# A nanobody against a Blastocladiales ADF-H domain, one round at a time

The nanobody covers a mostly helical patch on an ADF-H domain-containing protein from Blastocladiales. Exposed methionine, isoleucine and alanine side chains make this surface largely hydrophobic, and a neighbouring loop, a leucine on a strand and the target's N-terminus complete the site.

Target sequence: MSATISPDVLPLLKKFRFRREKNVAALILKIDVQNLTIEHDTTLDDATLEDISDELPDSAPRYVLLSYVLELNDGRVTYPLVLMFYSPEAARPDWKMIYSASIATVADAAGTRGKMLELRDAEDLTDEWVRGELHGSH

Starting nanobody: EVQLVESGGGLVQPGGSLRLSCVGSGRTSDIILMGWYRQAPGQEPEFLARILLLGEIFYADSVKGRFTISRDLAKSTVYLQMDYLKPEDTAVYYCNAFLGKASKLAWGQGTQVTVSS

In silico complex, binder last:
């Protein structure tokens, strides 16, 4: 038995993964460290990155599943689904370790592929930052 | 690999006390929390208490005020002090640990606690 996704989160992940809306949205998850379960924190629909940033606590980690609107260089618009690990400097180290140990479970359930983004300061969540990370300039 | 061994269970009269111990061995540096659960026959394990690496403690409401979790970090050992025991506390008591790199719970074999006249 390991950290498990709460049964009420699985339908939320499925609904979010198969969204058809062409807007920015976020599904924010947290860990109940008493019960070692991954729980829903909040969902934002048709939001700005600032709106999402405002929902992130100063001193606790979160998982953020971001549905983003990305304009490509050729003018096409895509809607990538990105998993972010929000791990603020002020969060307790043992909480950060619990979240780090559980991120693969979340990624598998969310169906995300490839790069996971790490966010250490909520104020760094900007369009410039997200676009830079998604273009893969690394 | 981490192994957990519980001890201290037994038969006690109602109103009595017991102190359980759980000793970890092996790759104990992988442990980021330890806790206690109990299971009566035919039931799901019930969470009782948890202590995190940096000392934060959680209790189930059903045992708050009667049970106390503590630890000895040098011995990789966690304790459960159980006071004012009742017949409904009769169960197998399990220690567990959440392992960071292994991303899973390790469980002990359990120790029987029986509260009866």
């Amino acid at each position: 038995m390991s950290a498990t996704i709460s049964p009420d989160v699985l339908p939320l992940l499925k609904k979010f993964r198969f969204r058809r809306e062409k807007n920015v949205a976020a599904l924010i998850l947290k860990i109940d460290v008493q019960n070692l379960t991954i729980e829903h924190d909040t969902t934002l629909d048709d939001a700005t990155l600032e709106d999402i940033s405002d929902e992130l606590p100063d001193s606790a980690p979160r998982y953020v599943l971001l549905s983003y609107v990305l304009e490509l260089n050729d003018g096409r618009v895509t809607y990538p689904l990105v998993l972010m690990f929000y791990s603020p400097e002020a969060a307790r180290p043992d909480w950060k370790m619990i979240y780090s140990a559980s991120i693969a479970t979340v990624a598998d359930a969310a169906g995300t592929r490839g790069k996971m983004l790490e966010l250490r300061d909520a104020e760094d969540l900007t369009d410039e930052w997200v676009r830079g990370e998604l273009h893969g300039s690394h | 690999e981490v192994q957990l061994v519980e001890s201290g269970g037994g038969l006690v009269q109602p109103g009595g006390s017991l102190r359980l111990s759980c000793v970890g061995s092996g790759r104990t540096s992988d442990i980021i929390l330890m806790g206690w659960y109990r299971q009566a026959p035919g039931q799901e394990p019930e969470f009782l208490a948890r202590i995190l690496l940096l000392g934060e403690i959680f209790y189930a409401d059903s045992v708050k005020g009667r049970f106390t979790i503590s630890r000895d970090l040098a011995k990789s050992t966690v304790y459960l002090q159980m006071d004012y025991l009742k017949p409904e506390d009769t169960a197998v008591y399990y220690c567990n640990a959440f392992l960071g790199k292994a991303s899973k719970l390790a469980w002990g074999q359990g120790t029987q606690v029986t509260v009866s006249s």

All structures and binding outcomes here come from computed models of the complex, not from measurements. Residues are numbered sequentially along each chain, without an antibody numbering scheme.

At the start, the binder's CDR1 rests on target Leu36, Met97 and Ile98. CDR2 spans the loop around target Gln34 and the helix near Asp94, while CDR3 reaches target Leu36, Ile98, Ala101 and Met1.

## Round 1: M34W

True or false: would M34W outperform the starting design in binding the target?

Prediction: True, it is expected to do better, and M34W is carried forward.

Binder position 34 lies in CDR1, and neither methionine nor tryptophan makes a lasting contact with the target there. The contacts do not explain the gain, although the larger ring might support the binding loops from within the nanobody.

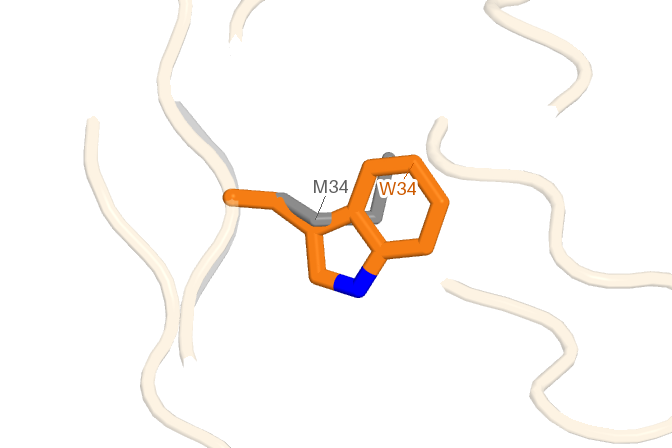
M34W, with no target residue near enough to draw; close-ups show the old side chain in gray, the new one in orange and target residues in blue. Here and below, any dashes link polar atoms that lie close in one sampled model; some don't hold up in repeat predictions, and the text doesn't count them.

## Round 2: L52R

Would L52R make a stronger or a weaker candidate than the best design so far?

Prediction: Much weaker, according to the model, so Leu52 stays.

In CDR2, the binder's Leu52 sits against target Asp94, Trp95 and Ile98. With arginine, the complex has no reliable modelled arrangement. The nearby aspartate might seem a good partner, but a long, charged side chain probably fits poorly beside the tryptophan and isoleucine.

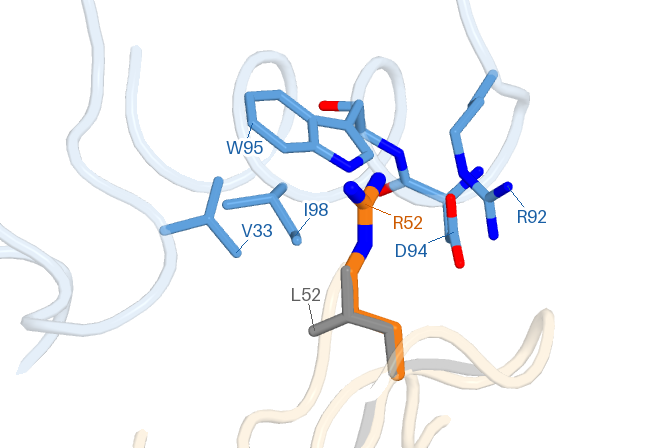
L52R laid onto the earlier design's pose, with target Val33, Arg92, Asp94, Trp95 and Ile98.

## Round 3: R50Y

How does R50Y compare with the best design so far?

Prediction: It probably underperforms by a wide margin and is dropped.

The binder's Arg50, in CDR2, hydrogen-bonds to the backbone of target Gln34 and leans on Leu36. The tyrosine variant cannot be placed on the target with confidence. A rigid ring presumably cannot follow arginine's flexible path to that backbone.

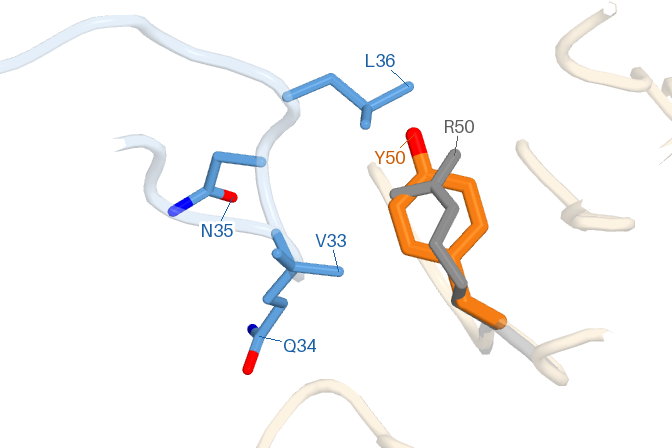
R50Y superimposed on the earlier design's pose, beside target Val33, Gln34, Asn35 and Leu36.

## Round 4: G100Y

If only mutations that improve binding are worth making, does G100Y qualify?

Prediction: It qualifies; computed binding goes up, and G100Y joins M34W.

The binder's Gly100, in CDR3, only grazes target Ala101. Tyrosine lies against both Met97 and Ala101, probably covering hydrophobic helix surface that glycine leaves open. The gain comes even though binder Leu52 loses its contact with target Ile98.

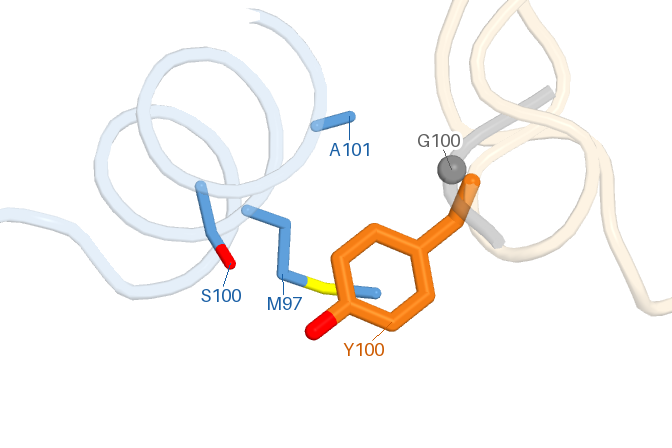
G100Y with target Met97, Ser100 and Ala101.

## Round 5: R50Q

Does R50Q compromise binding relative to the best design so far?

Prediction: Yes, modelled binding suffers severely, and Arg50 is kept.

Where the binder's arginine holds the target's Gln34 backbone and touches Leu36, glutamine yields no dependable pose. Glutamine can donate hydrogen bonds, but it is shorter and uncharged, which suggests that polarity alone is not enough here.

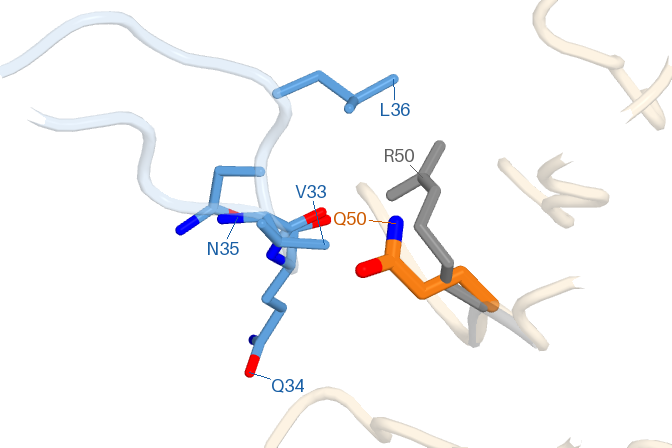
R50Q laid onto the earlier design's pose, near target Val33, Gln34, Asn35 and Leu36.

## Round 6: F98L

In brief, what is the expected effect of F98L on binding?

Prediction: It is expected to diminish binding, so the best design so far is unchanged.

The binder's Phe98, in CDR3, touches target Ser2, Ile98 and Ala101, whereas leucine keeps only Ser2. Binder Tyr100 also loses target Ala101, though binder Leu52 regains target Ile98. In this version of the loop, the smaller side chain seems to fall short of the helix.

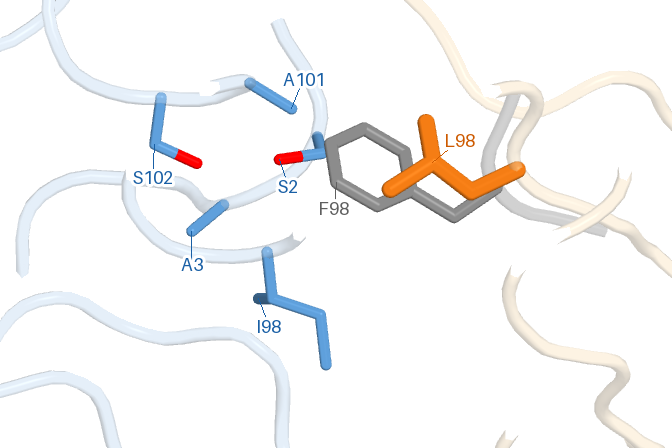
F98L with target Ser2, Ala3, Ile98, Ala101 and Ser102.

## Round 7: K101R

True or false: would K101R outperform the best design so far?

Prediction: False, the two are predicted to be about level, and Lys101 stays.

Neither lysine nor arginine at this CDR3 position of the binder engages the target steadily. Exchanging one positive side chain for another probably changes little that the target encounters.

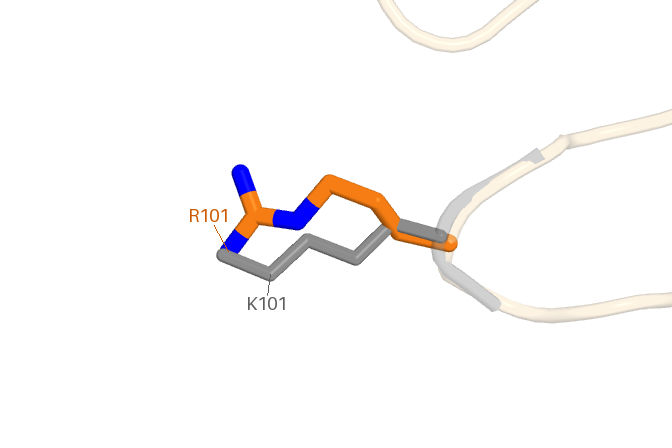
K101R, with no target residue close enough to be shown.

## Round 8: Y100Q

Would Y100Q make a stronger or a weaker candidate for binding the target?

Prediction: Weaker, it seems from the model, so Tyr100 remains.

Glutamine at binder position 100 keeps tyrosine's contact with target Met97 but gives up Ala101. A contact gained between binder Leu53 and target Met97 does not make up the difference. A broad aromatic ring likely suits this nonpolar patch better than either a polar amide or the original glycine.

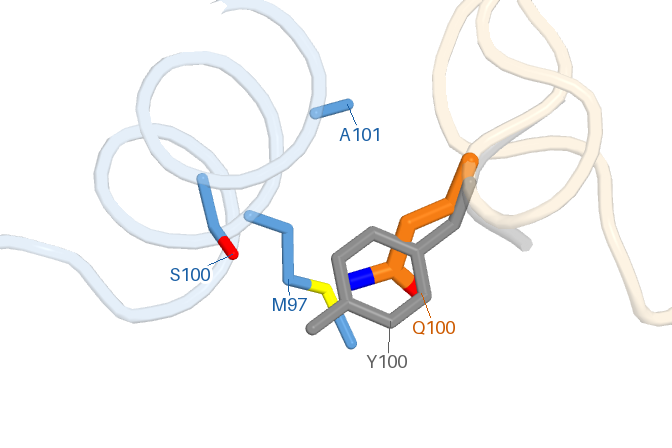
Y100Q beside target Met97, Ser100 and Ala101.

## Round 9: R50N

How does R50N measure up against the best design so far?

Prediction: It probably falls far behind and is not adopted.

Asparagine at binder position 50 leaves the modelled complex uncertain. It is shorter still than glutamine and unlikely to span the distance to the target's Gln34 backbone while covering Leu36. Together, the three replacements suggest that this site depends on arginine's combination of reach, charge and hydrogen-bond donors.

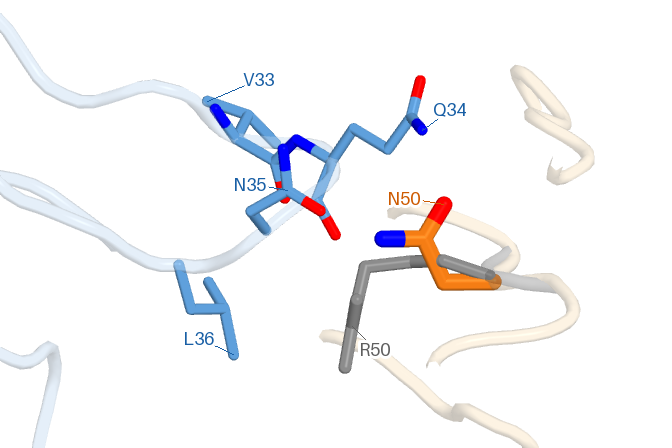
R50N placed on the earlier design's pose, with target Val33, Gln34, Asn35 and Leu36.

## Round 10: L53W

With a budget only for variants that improve binding, does L53W qualify?

Prediction: It does not; predicted binding goes down, and Leu53 stays.

The binder's Leu53, in CDR2, just brushes target Asp94 and Met97. Tryptophan settles against Asp94 alone. Setting a bulky, mostly nonpolar ring beside an acidic residue may be a poor trade for leucine's access to the methionine.

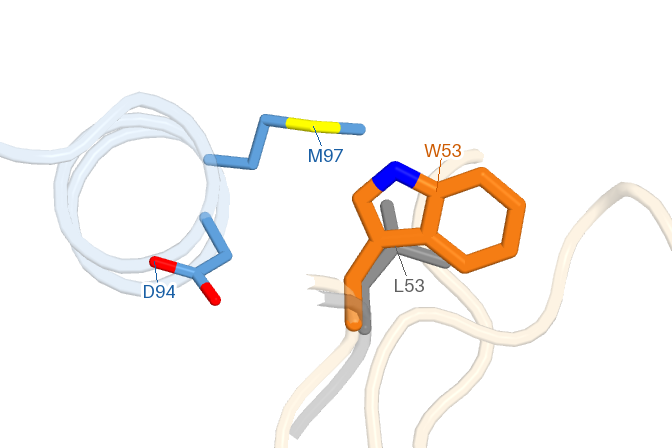
L53W with target Asp94 and Met97.

## Round 11: F98L and S103G

Do F98L and S103G together compromise binding relative to the best design so far?

Prediction: No, the pair is a predicted improvement, and both join M34W and G100Y.

This time binder Leu98 keeps all of phenylalanine's partners: target Ser2, Ile98 and Ala101. Also in CDR3, Gly103 skims target Ser2 and Ala101 as serine does, and Met1 as well. Binder Leu52 gains target Ile98 and binder Leu53 gains target Met97, while binder Tyr100 loses target Ala101.

Since F98L alone fares worse in round 6, S103G makes the difference when leucine is present, perhaps by letting the loop settle closer. Its effect without F98L is untested.

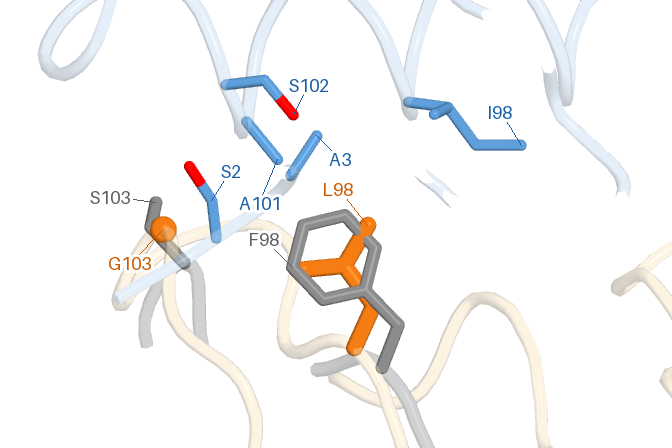
F98L and S103G with target Ser2, Ala3, Ile98, Ala101 and Ser102.

## Round 12: L33A and L98F

In short, what effect on binding is expected from L33A with L98F?

Prediction: Essentially none is expected, and neither mutation is kept.

In CDR1, alanine gives up the contacts that binder Leu33 makes with target Leu36 and Ile98. In CDR3, Phe98 keeps target Ile98 and Ala101 and exchanges Ser2 for Ala3 and Leu36. Binder Tyr100 and Leu105 pick up target Ala101 and Leu36 respectively, and binder Lys104 shifts from target Met1 to Ser2. Gains in one loop may offset losses in the other, but the two effects cannot be separated.

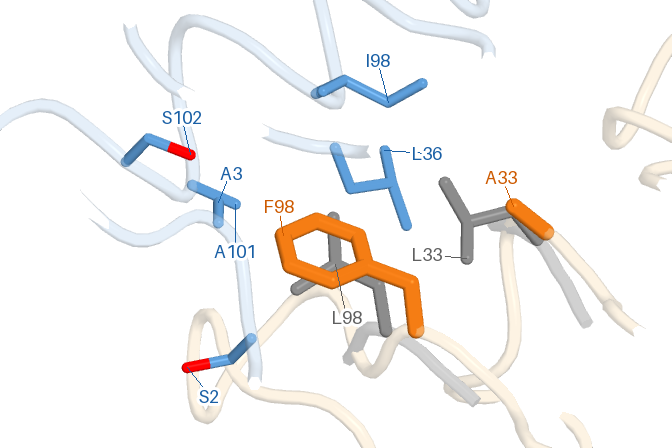
L33A and L98F with target Ser2, Ala3, Leu36, Ile98 and Ala101.

## Round 13: G103M

True or false: would G103M outperform the best design so far?

Prediction: False, it is predicted to underperform badly, so Gly103 stays.

Methionine replaces glycine's light touches with a firmer contact on target Ala101, and binder Leu105 gains target Leu36. However, binder Leu98 loses target Ile98 and Ala101, and binder Leu53 loses target Met97. The long side chain appears to prop the binder away from the helix.

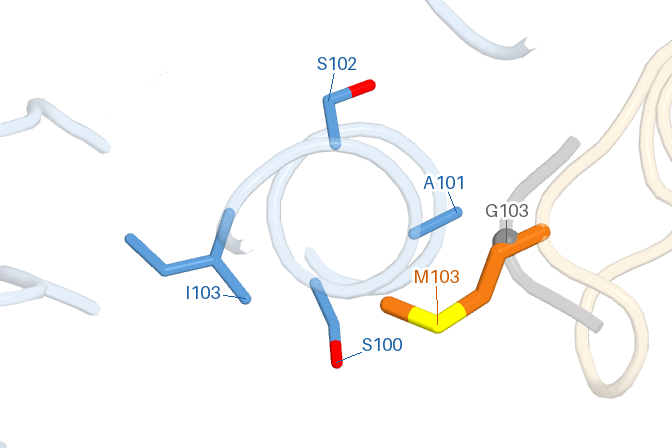
G103M with target Ser100, Ala101, Ser102 and Ile103.

## Round 14: L98S

Would L98S make a stronger or a weaker candidate than the best design so far?

Prediction: Far weaker in the model, and Leu98 is retained.

The binder's Leu98 bridges target Ser2, Ile98 and Ala101, and with serine no convincing complex emerges. A small, polar side chain probably cannot supply the hydrophobic bulk that leucine or phenylalanine brings.

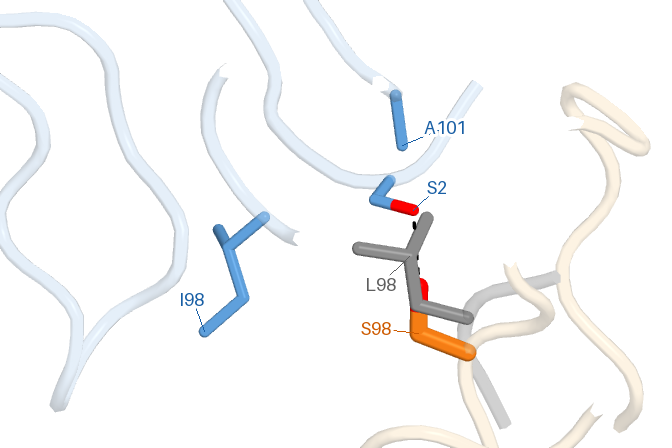
L98S with target Ser2, Ile98 and Ala101.

## Round 15: L33I

How does L33I fare against the best design so far?

Prediction: It probably does much worse, and Leu33 stays.

Isoleucine at binder position 33 touches target Leu36 and Ile98, just as leucine does. Elsewhere, binder Glu56 loses its hydrogen bond to target Trp95, while binder Leu105 gains target Leu36. These changes hardly explain so large a drop. Since alanine is tolerated alongside L98F, the trouble may be isoleucine's branching next to the backbone.

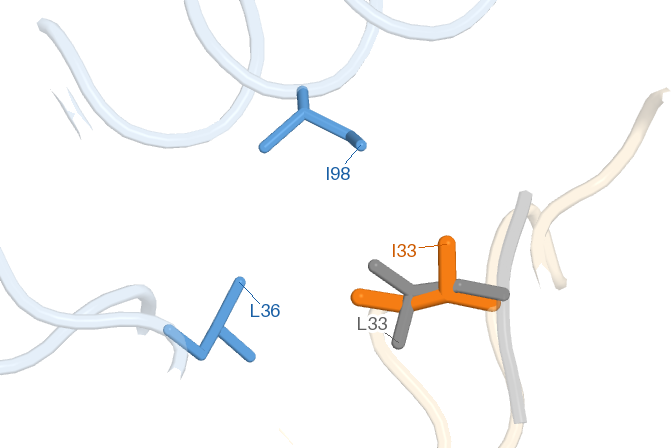
L33I with target Leu36 and Ile98.

## What this target wants from a binder

The best design overall comes from round 11 and carries M34W, F98L, G100Y and S103G. It is predicted to be far better than the start, with a confidently modelled interface.

Final nanobody: EVQLVESGGGLVQPGGSLRLSCVGSGRTSDIILWGWYRQAPGQEPEFLARILLLGEIFYADSVKGRFTISRDLAKSTVYLQMDYLKPEDTAVYYCNALLYKAGKLAWGQGTQVTVSS

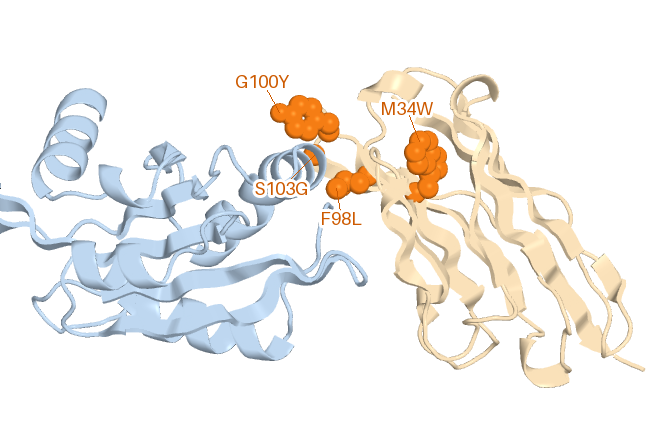
The whole final complex, with the target in pale blue, the binder in pale orange and the side chains that differ from the start as orange spheres.

The predictions favor hydrophobic cover over target Leu36, Met97, Ile98 and Ala101, supplied by binder Ile32, Leu33, Leu52, Leu53, Leu98 and an aromatic Tyr100. Leucine at binder position 98 is favored in company with Gly103, and Trp34 helps without steady target contact.

Around this core, the models favor binder Arg50 against the target's Gln34 backbone, with binder Phe47 and Phe58 on the same loop. Binder Leu54, Glu56 and Leu105 add hydrogen bonds to target Asp94, Trp95 and Met1 respectively, the leucines through their backbones, though no round varies these three.

On the binder, the predictions argue against replacing Arg50, and against arginine at 52, tryptophan at 53, isoleucine at 33, serine at 98, glutamine at 100 and a long side chain at 103.